# Fitting a minibinder to holo-[acyl-carrier-protein] synthase

The surface covered by our binder was a largely helical patch, where hydrophobic side chains lay among arginines, lysines and a short loop bearing serines. It belonged to holo-[acyl-carrier-protein] synthase from the Terrabacteria group, and the binder was a helical miniprotein of 80 residues.

Here is the target's sequence: MIIGMGVDIIENARIKAAIKSSFSGRFIKKLFTEREVHLSNNKVSFFSGNFAAKEAFAKSLGTGFRGFMPYEVEVLRDNIGKPYIKLYGRALEKLYGLNDCFKQIGMKKCINQGICFNNIQVSITNTKDYACAFVIIEI

And here is the starting binder: SERMEELIEEAFDRLEELMDDDDEEEAIREAREDIKEFIEEVKEEAEDEGLSEEEYERYKRELKEALRIFILFIELMRNR

Predicted structure:
């Protein structure tokens, strides 16, 4: 059963304008984890795709980024390049508030490193000028 | 100078703190006011140190650019 869905599209130019300044370094860590920065290989399109996925997740909760920061939604790639989400901190708390089943799943995983949920699916697409992402939360 | 670098660092520290604020419009308003105050402090320090007008203008541009980048990051997080 789908209990949440979100979509986001973002212009690569907006991401480029934000991250390609010598003054951006102090602010990038509010949006992206060190792993995300490393995986990006400095590609604007990777940052755009990941940011779109974070926004899509926030929308799927029905709240947007209220009470958690974008870095708490870590967007990674598995060994075949498929995107997946790890949640930290207050982003986890918001998911738990959406449905108690996620709290039970999270408690069973009891690992102090971000939590990945099979019930959260993400898809990312890029064009030359845009990134678009979809997130579905199901139970 | 060390004092001037401290003022610039304090301005960046303040902007980082404001990025954690859930009220994005208030954060931008506060950032504009705080950077204006930092520019005045830089002006006073530049006068005390006897810095050239060119050196003062460089620090002023740094503070204004930091504010511009801060706003871009806040606007990225704003509504969708």
């Amino acid at each position: 059963m789908i209990i949440g869905m979100g979509v986001d599209i973002i212009e690569n130019a907006r991401i480029k304008a934000a991250i390609k300044s010598s003054f951006s370094g102090r602010f990038i860590k509010k949006l992206f984890t060190e792993r995300e920065v490393h995986l990006s290989n400095n590609k604007v399109s990777f940052f755009s795709g990941n940011f779109a996925a974070k926004e899509a997740f926030a929308k799927s909760l029905g709240t947007g980024f209220r009470g958690f920061m974008p870095y708490e939604v870590e967007v990674l790639r598995d060994n075949i390049g498929k995107p997946y989400i790890k949640l930290y901190g207050r982003a986890l708390e918001k998911l738990y508030g959406l449905n108690d089943c996620f709290k039970q799943i999270g408690m069973k995983k009891c690992i102090n490193q971000g939590i990945c949920f099979n019930n959260i699916q993400v898809s990312i697409t890029n064009t030359k000028d845009y990134a678009c992402a979809f997130v579905i939360i199901e139970i | 100078s060390e004092r001037m670098e401290e003022l610039i660092e304090e301005a960046f520290d303040r902007l980082e703190e404001l990025m954690d604020d859930d009220d994005e419009e208030e954060a931008i308003r506060e950032a504009r006011e705080d950077i204006k105050e930092f520019i005045e402090e830089v002006k006073e320090e530049a006068e005390d140190e006897g810095l050239s007008e060119e050196e003062y203008e460089r620090y002023k541009r740094e503070l204004k650019e930091a504010l511009r980048i801060f706003i871009l990051f806040i606007e990225l997080m704003r509504n969708r």

Every structure I'll describe, and every gain, loss or tie, was computed rather than measured. Each candidate was made from the best design so far, which I'll call the parent. Substitutions were always in the binder, and I'll say whenever a residue belongs to the target.

## Helix 1 and its neighbors on helix 3

The first candidate changed Leu15 to Asn on helix 1 and Ile69 to Thr on helix 3. Judged against the parent, its predicted hold on the target was looser. Both original side chains had rested against the target's Phe27. Asn15 found no lasting partner, while Thr69 kept target Ser21 and Phe27 but lost target Phe23. More polar side chains probably covered these rings less well, though I can't divide the blame.

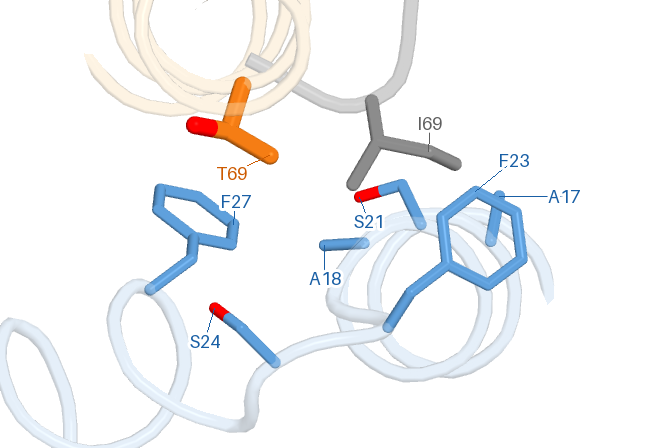
Ile69 to Thr near target Ser21, Phe23 and Phe27, with the old side chain gray, the new one orange and target residues blue. Throughout, dashed lines are the polar contacts of just the one model drawn; the text goes by what most predictions agree on, which may be fewer bonds.

Again from the starting design came Glu16 to Lys, Ile35 to Leu and Leu72 to Ile. Together they likely made a looser binder. Glu16 had formed salt bridges with target Arg26 and Lys29, whereas lysine merely lay against target Lys30, and nearby Asp13 lost its own bridge. Position 35, on helix 2, stayed off the interface, and Ile72 kept leucine's partners. Putting a positive charge in a basic patch was the plausible cost.

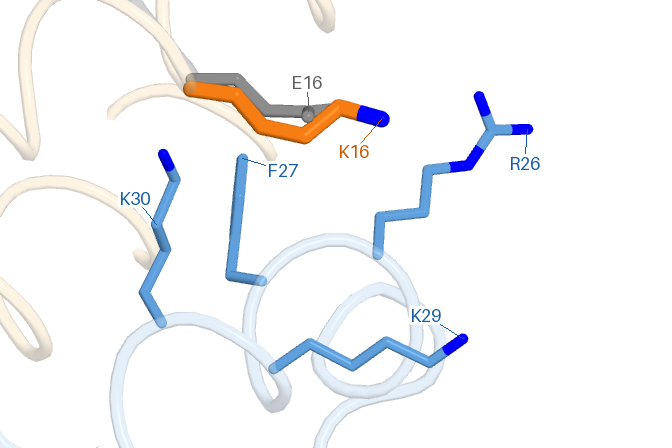
Glu16 to Lys beside target Arg26, Lys29 and Lys30.

Next came Glu16 to Asp alone. What it did to predicted binding was strengthen it. The shorter acid kept the bridge to target Arg26 and traded target Lys29 for Lys30. The binder also shifted: Phe12 gained contact with target Ser22 and a backbone hydrogen bond to target Arg26, while Leu15 moved from the target's Phe27 to its Phe23. The same charge on a shorter arm apparently seated helix 1 better, and this became the parent.

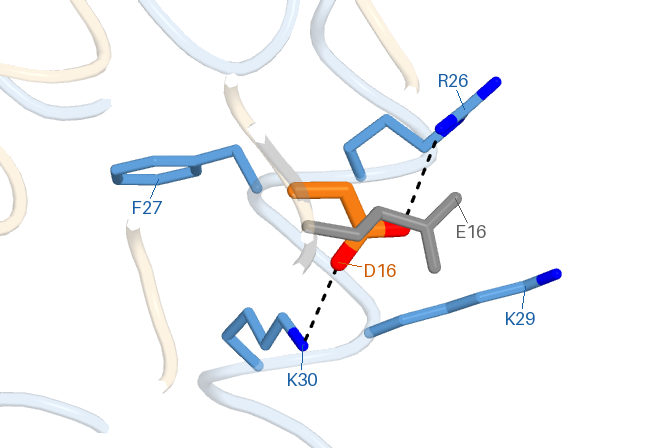
Glu16 to Asp among target Arg26, Phe27, Lys29 and Lys30.

## The far end of helix 3

Then Phe73 went to Gln and Glu75 to Asp. Against the new parent, the modelled hold was far looser. Phe73 had nestled among target Phe27, Lys30, Leu31 and Met69. Glutamine made hydrogen bonds to the target's backbone but gave up its Lys30 and Met69. Asp75 preserved the salt bridge to target Arg14, so I suspect the missing ring, although neither substitution was tested alone.

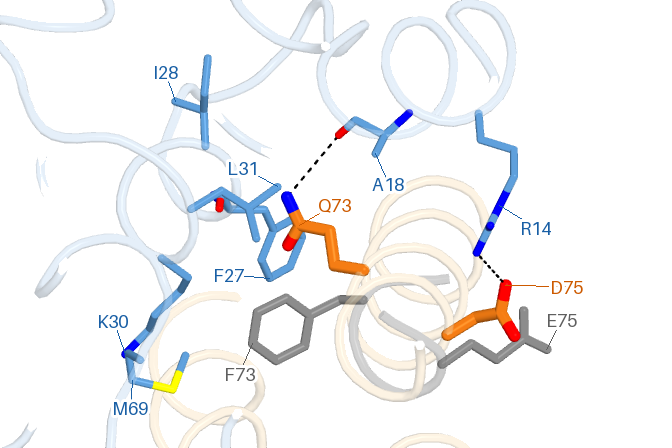
Phe73 to Gln and Glu75 to Asp, with target Arg14, Phe27, Lys30, Leu31 and Met69.

What about Phe73 to Tyr? It likely made the binder neither tighter nor looser, and the parent stayed. Tyrosine kept target Phe27, Lys30 and Leu31, letting go of target Met69. Either aromatic ring seemed to fill the site adequately.

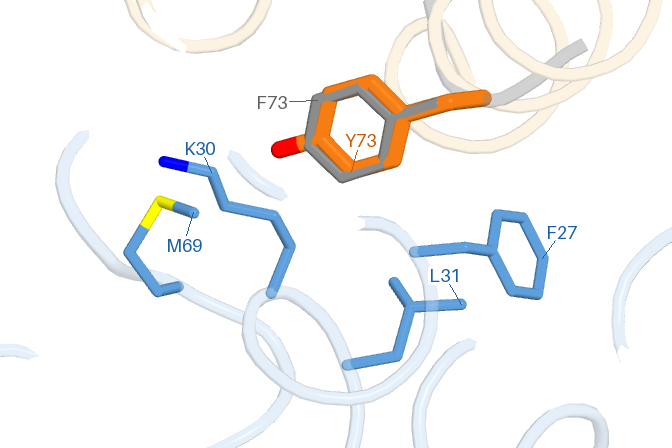
Phe73 to Tyr beside target Phe27, Lys30, Leu31 and Met69.

Another candidate combined Leu72 to Asn, Glu75 to Ile and Met77 to Gln. Their computed effect was to weaken binding greatly. In the parent, Leu72 had touched target Arg14 and Phe27, Glu75 had paired with that arginine, and Met77 had leaned on target Phe65 and Pro70. The candidate could not be placed reliably, so I can only infer that removing hydrophobic side chains and an acid together cost too much.

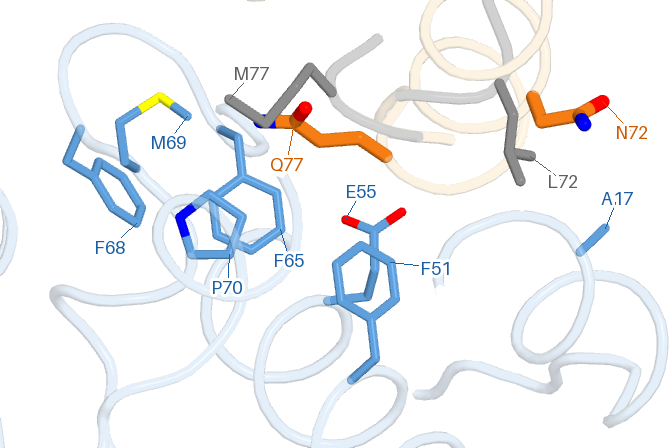
Met77 to Gln and Leu72 to Asn, with target Ala17, Phe51, Phe65 and Pro70.

Now consider Glu62 to Arg, Leu72 to Tyr and Phe73 to Tyr. Compared with the parent's, this candidate's predicted grip was firmer. Tyr72 kept leucine's partners and also reached target Ile15. Arg62 lost glutamate's hydrogen bond to target Ser22 and only grazed it, while Tyr73 behaved as it had alone. The larger ring at 72 was the likeliest contributor, though it wasn't isolated here. All three substitutions were carried forward.

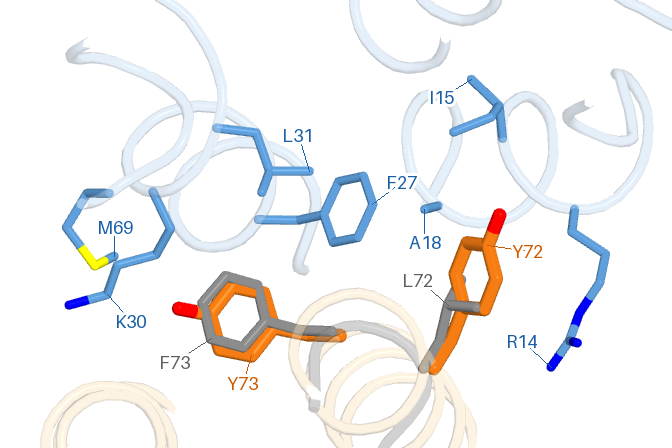
Phe73 to Tyr and Leu72 to Tyr, with target Arg14, Ile15, Phe27 and Leu31.

## The aromatic positions on helices 1 and 3

Phe12 to Leu was then paired with Glu75 to Leu. The pair likely made a far looser binder. Phe12 had lain against target Ser22 and Phe23, and leucine at 75 could not replace the salt bridge to target Arg14. Either change could have mattered, but no trustworthy bound arrangement emerged to tell us more.

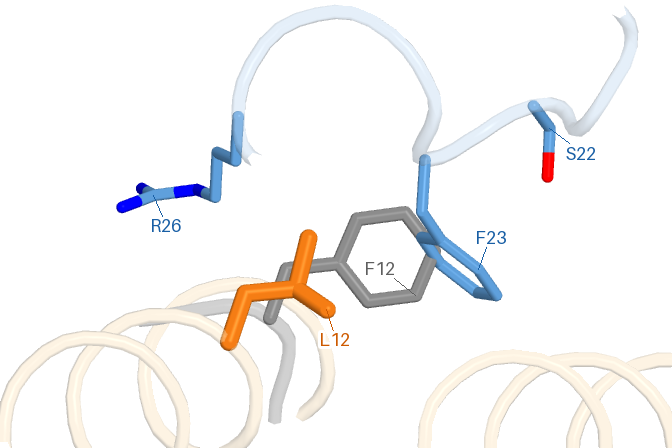
Phe12 to Leu near target Ser22, Phe23 and Arg26.

The following candidate carried Phe12 to Gln, Asp16 to Glu and Ile35 to Leu. What these did to modelled binding was weaken it sharply. Gln12 touched target Phe23 and Arg26 but lost target Ser22 and the backbone hydrogen bond. Glu16 lacked aspartate's bridge to target Lys30, and Leu35 again made no lasting contact. That fitted the earlier preference for aspartate, with the lost ring perhaps adding to the cost.

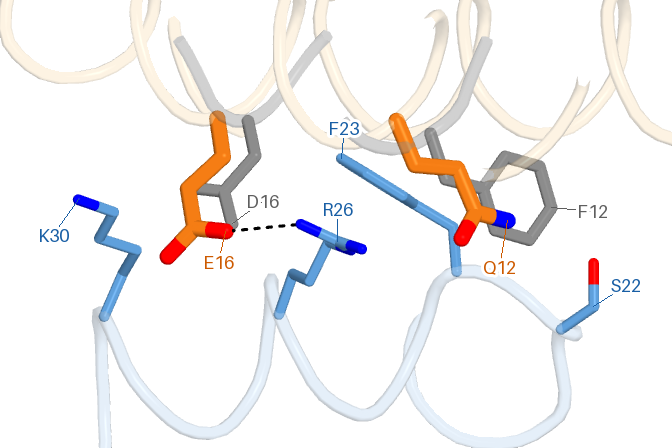
Phe12 to Gln and Asp16 to Glu, with target Ser22, Phe23, Arg26 and Lys30.

Then came Tyr72 to Ile by itself. Judged against the parent, its expected hold was far looser. Isoleucine touched target Ala17 and Ala18 in place of target Arg14, Ile15 and Phe27. Glu75's salt bridge and Phe12's backbone hydrogen bond disappeared too. Here we can assign the effect to one position. Tyrosine's long, flat ring presumably spanned a surface that a short, branched side chain couldn't, and may have steadied the arginine for Glu75.

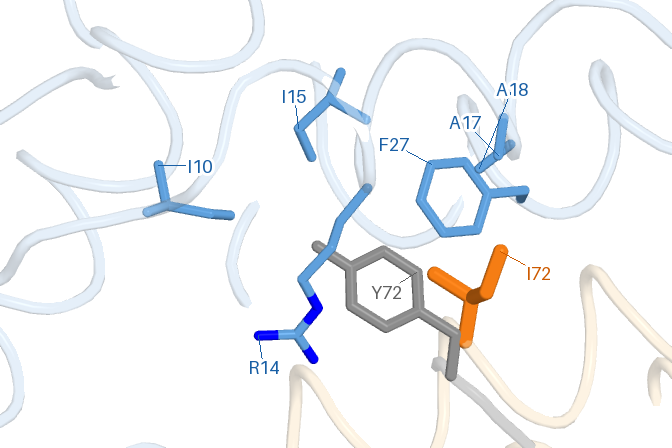
Tyr72 to Ile among target Arg14, Ile15, Ala17, Ala18 and Phe27.

The same parent next received Phe12 to Tyr, Asp13 to Trp and Met77 to Val. These likely made it a much looser binder. Tyr12 touched only target Arg26, and Trp13 forfeited the salt bridge to that residue. Val77 kept methionine's partners and added target Phe51. The binder shifted, gaining bridges to target Arg66 and Arg90 but pulling Leu15 and Met19 off target Phe23. The new contacts apparently couldn't repay what helix 1 had lost.

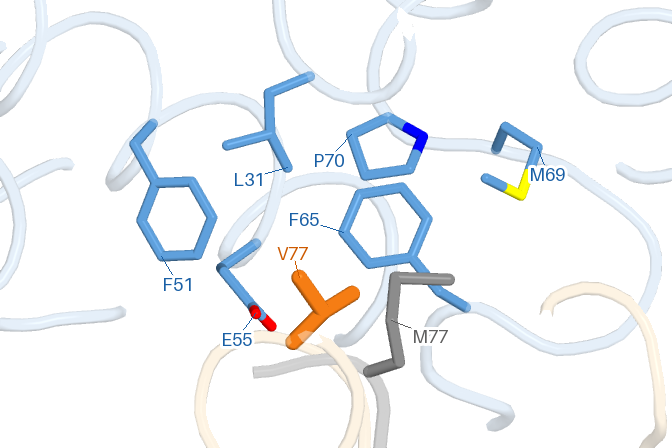
Met77 to Val beside target Phe51, Phe65 and Pro70.

## The center of the interface and its rim

Glu24 to Gly, on helix 2, came together with Ile69 to Val. Their predicted effect on binding was to strengthen it, and this candidate became the parent. Neither residue at 24 held steady contact with the target, and valine met target Ala18, Phe23 and Phe27 just as isoleucine had. The contacts don't explain this gain, and neither substitution can claim it alone.

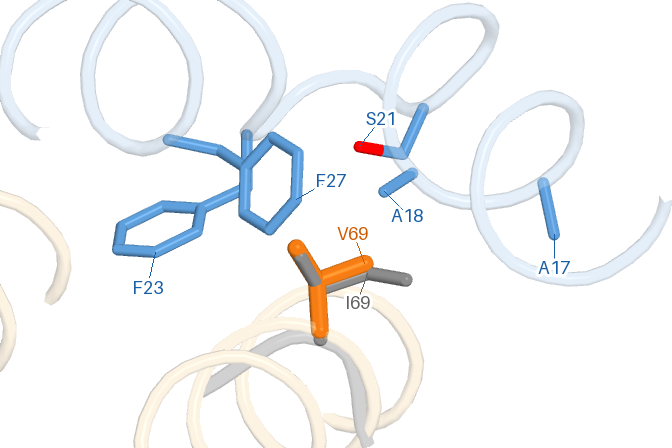
Ile69 to Val near target Ala18, Phe23 and Phe27.

Next, Glu65 to Arg and Glu75 to Arg reversed charges on helix 3. Beside the parent's, the computed hold was far looser. Arg65 stayed against target Ser21 but lost glutamate's hydrogen bonds to the side chain and backbone of target Ser22. Arg75 lost the bridge to target Arg14, which it would be expected to repel, and the binder's terminal Arg80 parted from target Asp8. Both sites seemed better served by acids, though their separate shares remained unknown.

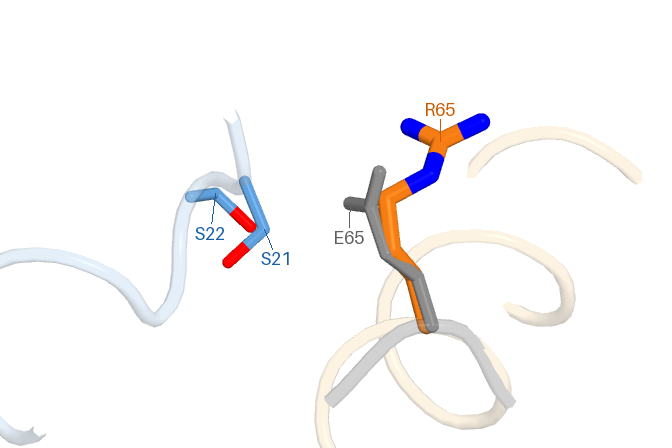
Glu65 to Arg beside target Ser21 and Ser22.

In the loop after helix 3, Arg78 went to Tyr. That likely left the binder neither tighter nor looser, and it wasn't kept. Arginine had only brushed target Glu55, and tyrosine found no regular partner, so little seemed to be at stake.

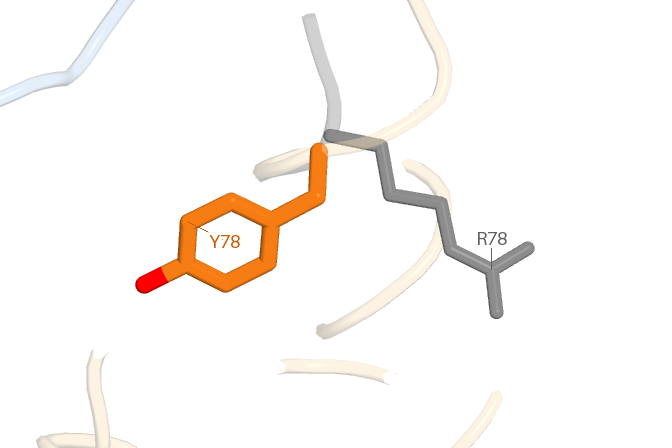
Arg78 to Tyr, with no target residue close enough to be drawn.

Another candidate brought together Glu9 to Trp, Phe70 to Val and Tyr72 to Gln. What they did to predicted binding was weaken it greatly. Trp9 merely skimmed target Arg26, where glutamate had made a salt bridge, although Val70 met target Phe23 more fully than phenylalanine had. Gln72 hydrogen-bonded to the backbone of target Arg14 but lost target Ile15 and Phe27, and the bridges from Glu75 and Arg80 vanished. This echoed the isoleucine result at 72, with a lost acid possibly compounding it.

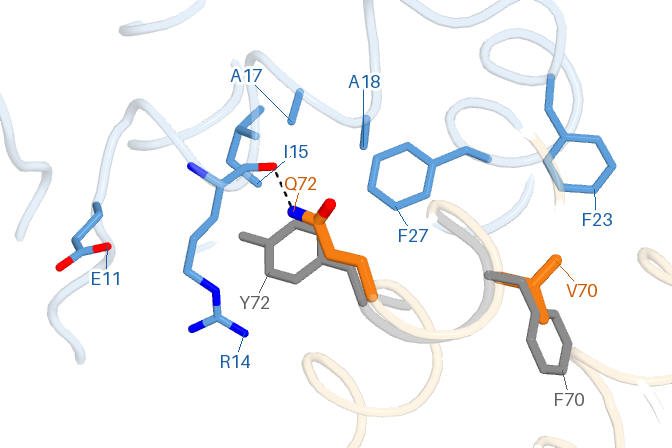
Tyr72 to Gln and Phe70 to Val, with target Arg14, Ile15, Phe23 and Phe27.

Back on helix 1, Leu15 went to Phe and Asp20 to Gln. Judged against the parent, the modelled grip was much looser. Phe15 lost leucine's contact with target Phe23, and Gln20 lay against target Met69 instead of bridging to target Lys30. The binder shifted, separating Phe12 from target Ser22 and Phe23, and breaking Asp13's bridge to target Arg26. Extra bulk, lost charge or both may have unseated the helix, and the parent stayed.

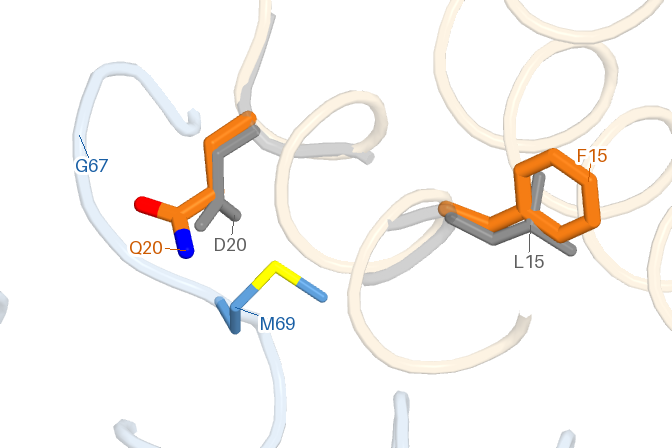
Asp20 to Gln and Leu15 to Phe, with the old binder laid onto the new pose and target Gly67 and Met69 drawn.

## The whole interface

The best design overall was the candidate that introduced Glu24 to Gly and Ile69 to Val, having inherited Glu16 to Asp, Glu62 to Arg, Leu72 to Tyr and Phe73 to Tyr. Its predicted binding was far better than the starting design's, and its interface was modelled with confidence.

Here is its sequence: SERMEELIEEAFDRLDELMDDDDGEEAIREAREDIKEFIEEVKEEAEDEGLSEEEYERYKRRLKEALRVFIYYIELMRNR

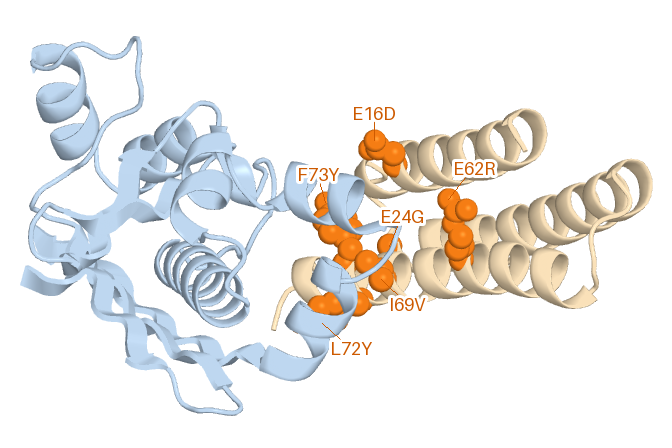
The final complex, with the target pale blue, the binder pale orange and side chains that differ from the start as orange spheres.

So what did this target want? On helix 1, the predictions favored acids at 9, 13, 16 and 20 facing target Arg26 and Lys30, with aspartate preferred to glutamate at 16. Beside them, the hydrophobic Phe12, Leu15 and Met19 gathered around target Phe23, joined from helix 3 by a compact Val69.

Further along helix 3, they favored tyrosine at 72, reaching target Arg14, Ile15 and Phe27, and either phenylalanine or tyrosine at 73. Leu76 and Met77 continued that hydrophobic face. Around it, Glu65 hydrogen-bonded to target Ser22, Glu75 paired with target Arg14, and Arg80 with target Asp8.

The predictions disfavored candidates that neutralized or reversed the acids I've just named, put small polar side chains in the hydrophobic center, or gave up the rings at 12, 72 or 73, even when new hydrogen bonds appeared. That advice is firmest for aspartate at 16, tyrosine at 72 and the choice of rings at 73, which single substitutions tested. The rest is inferred from modelled contacts and combined changes.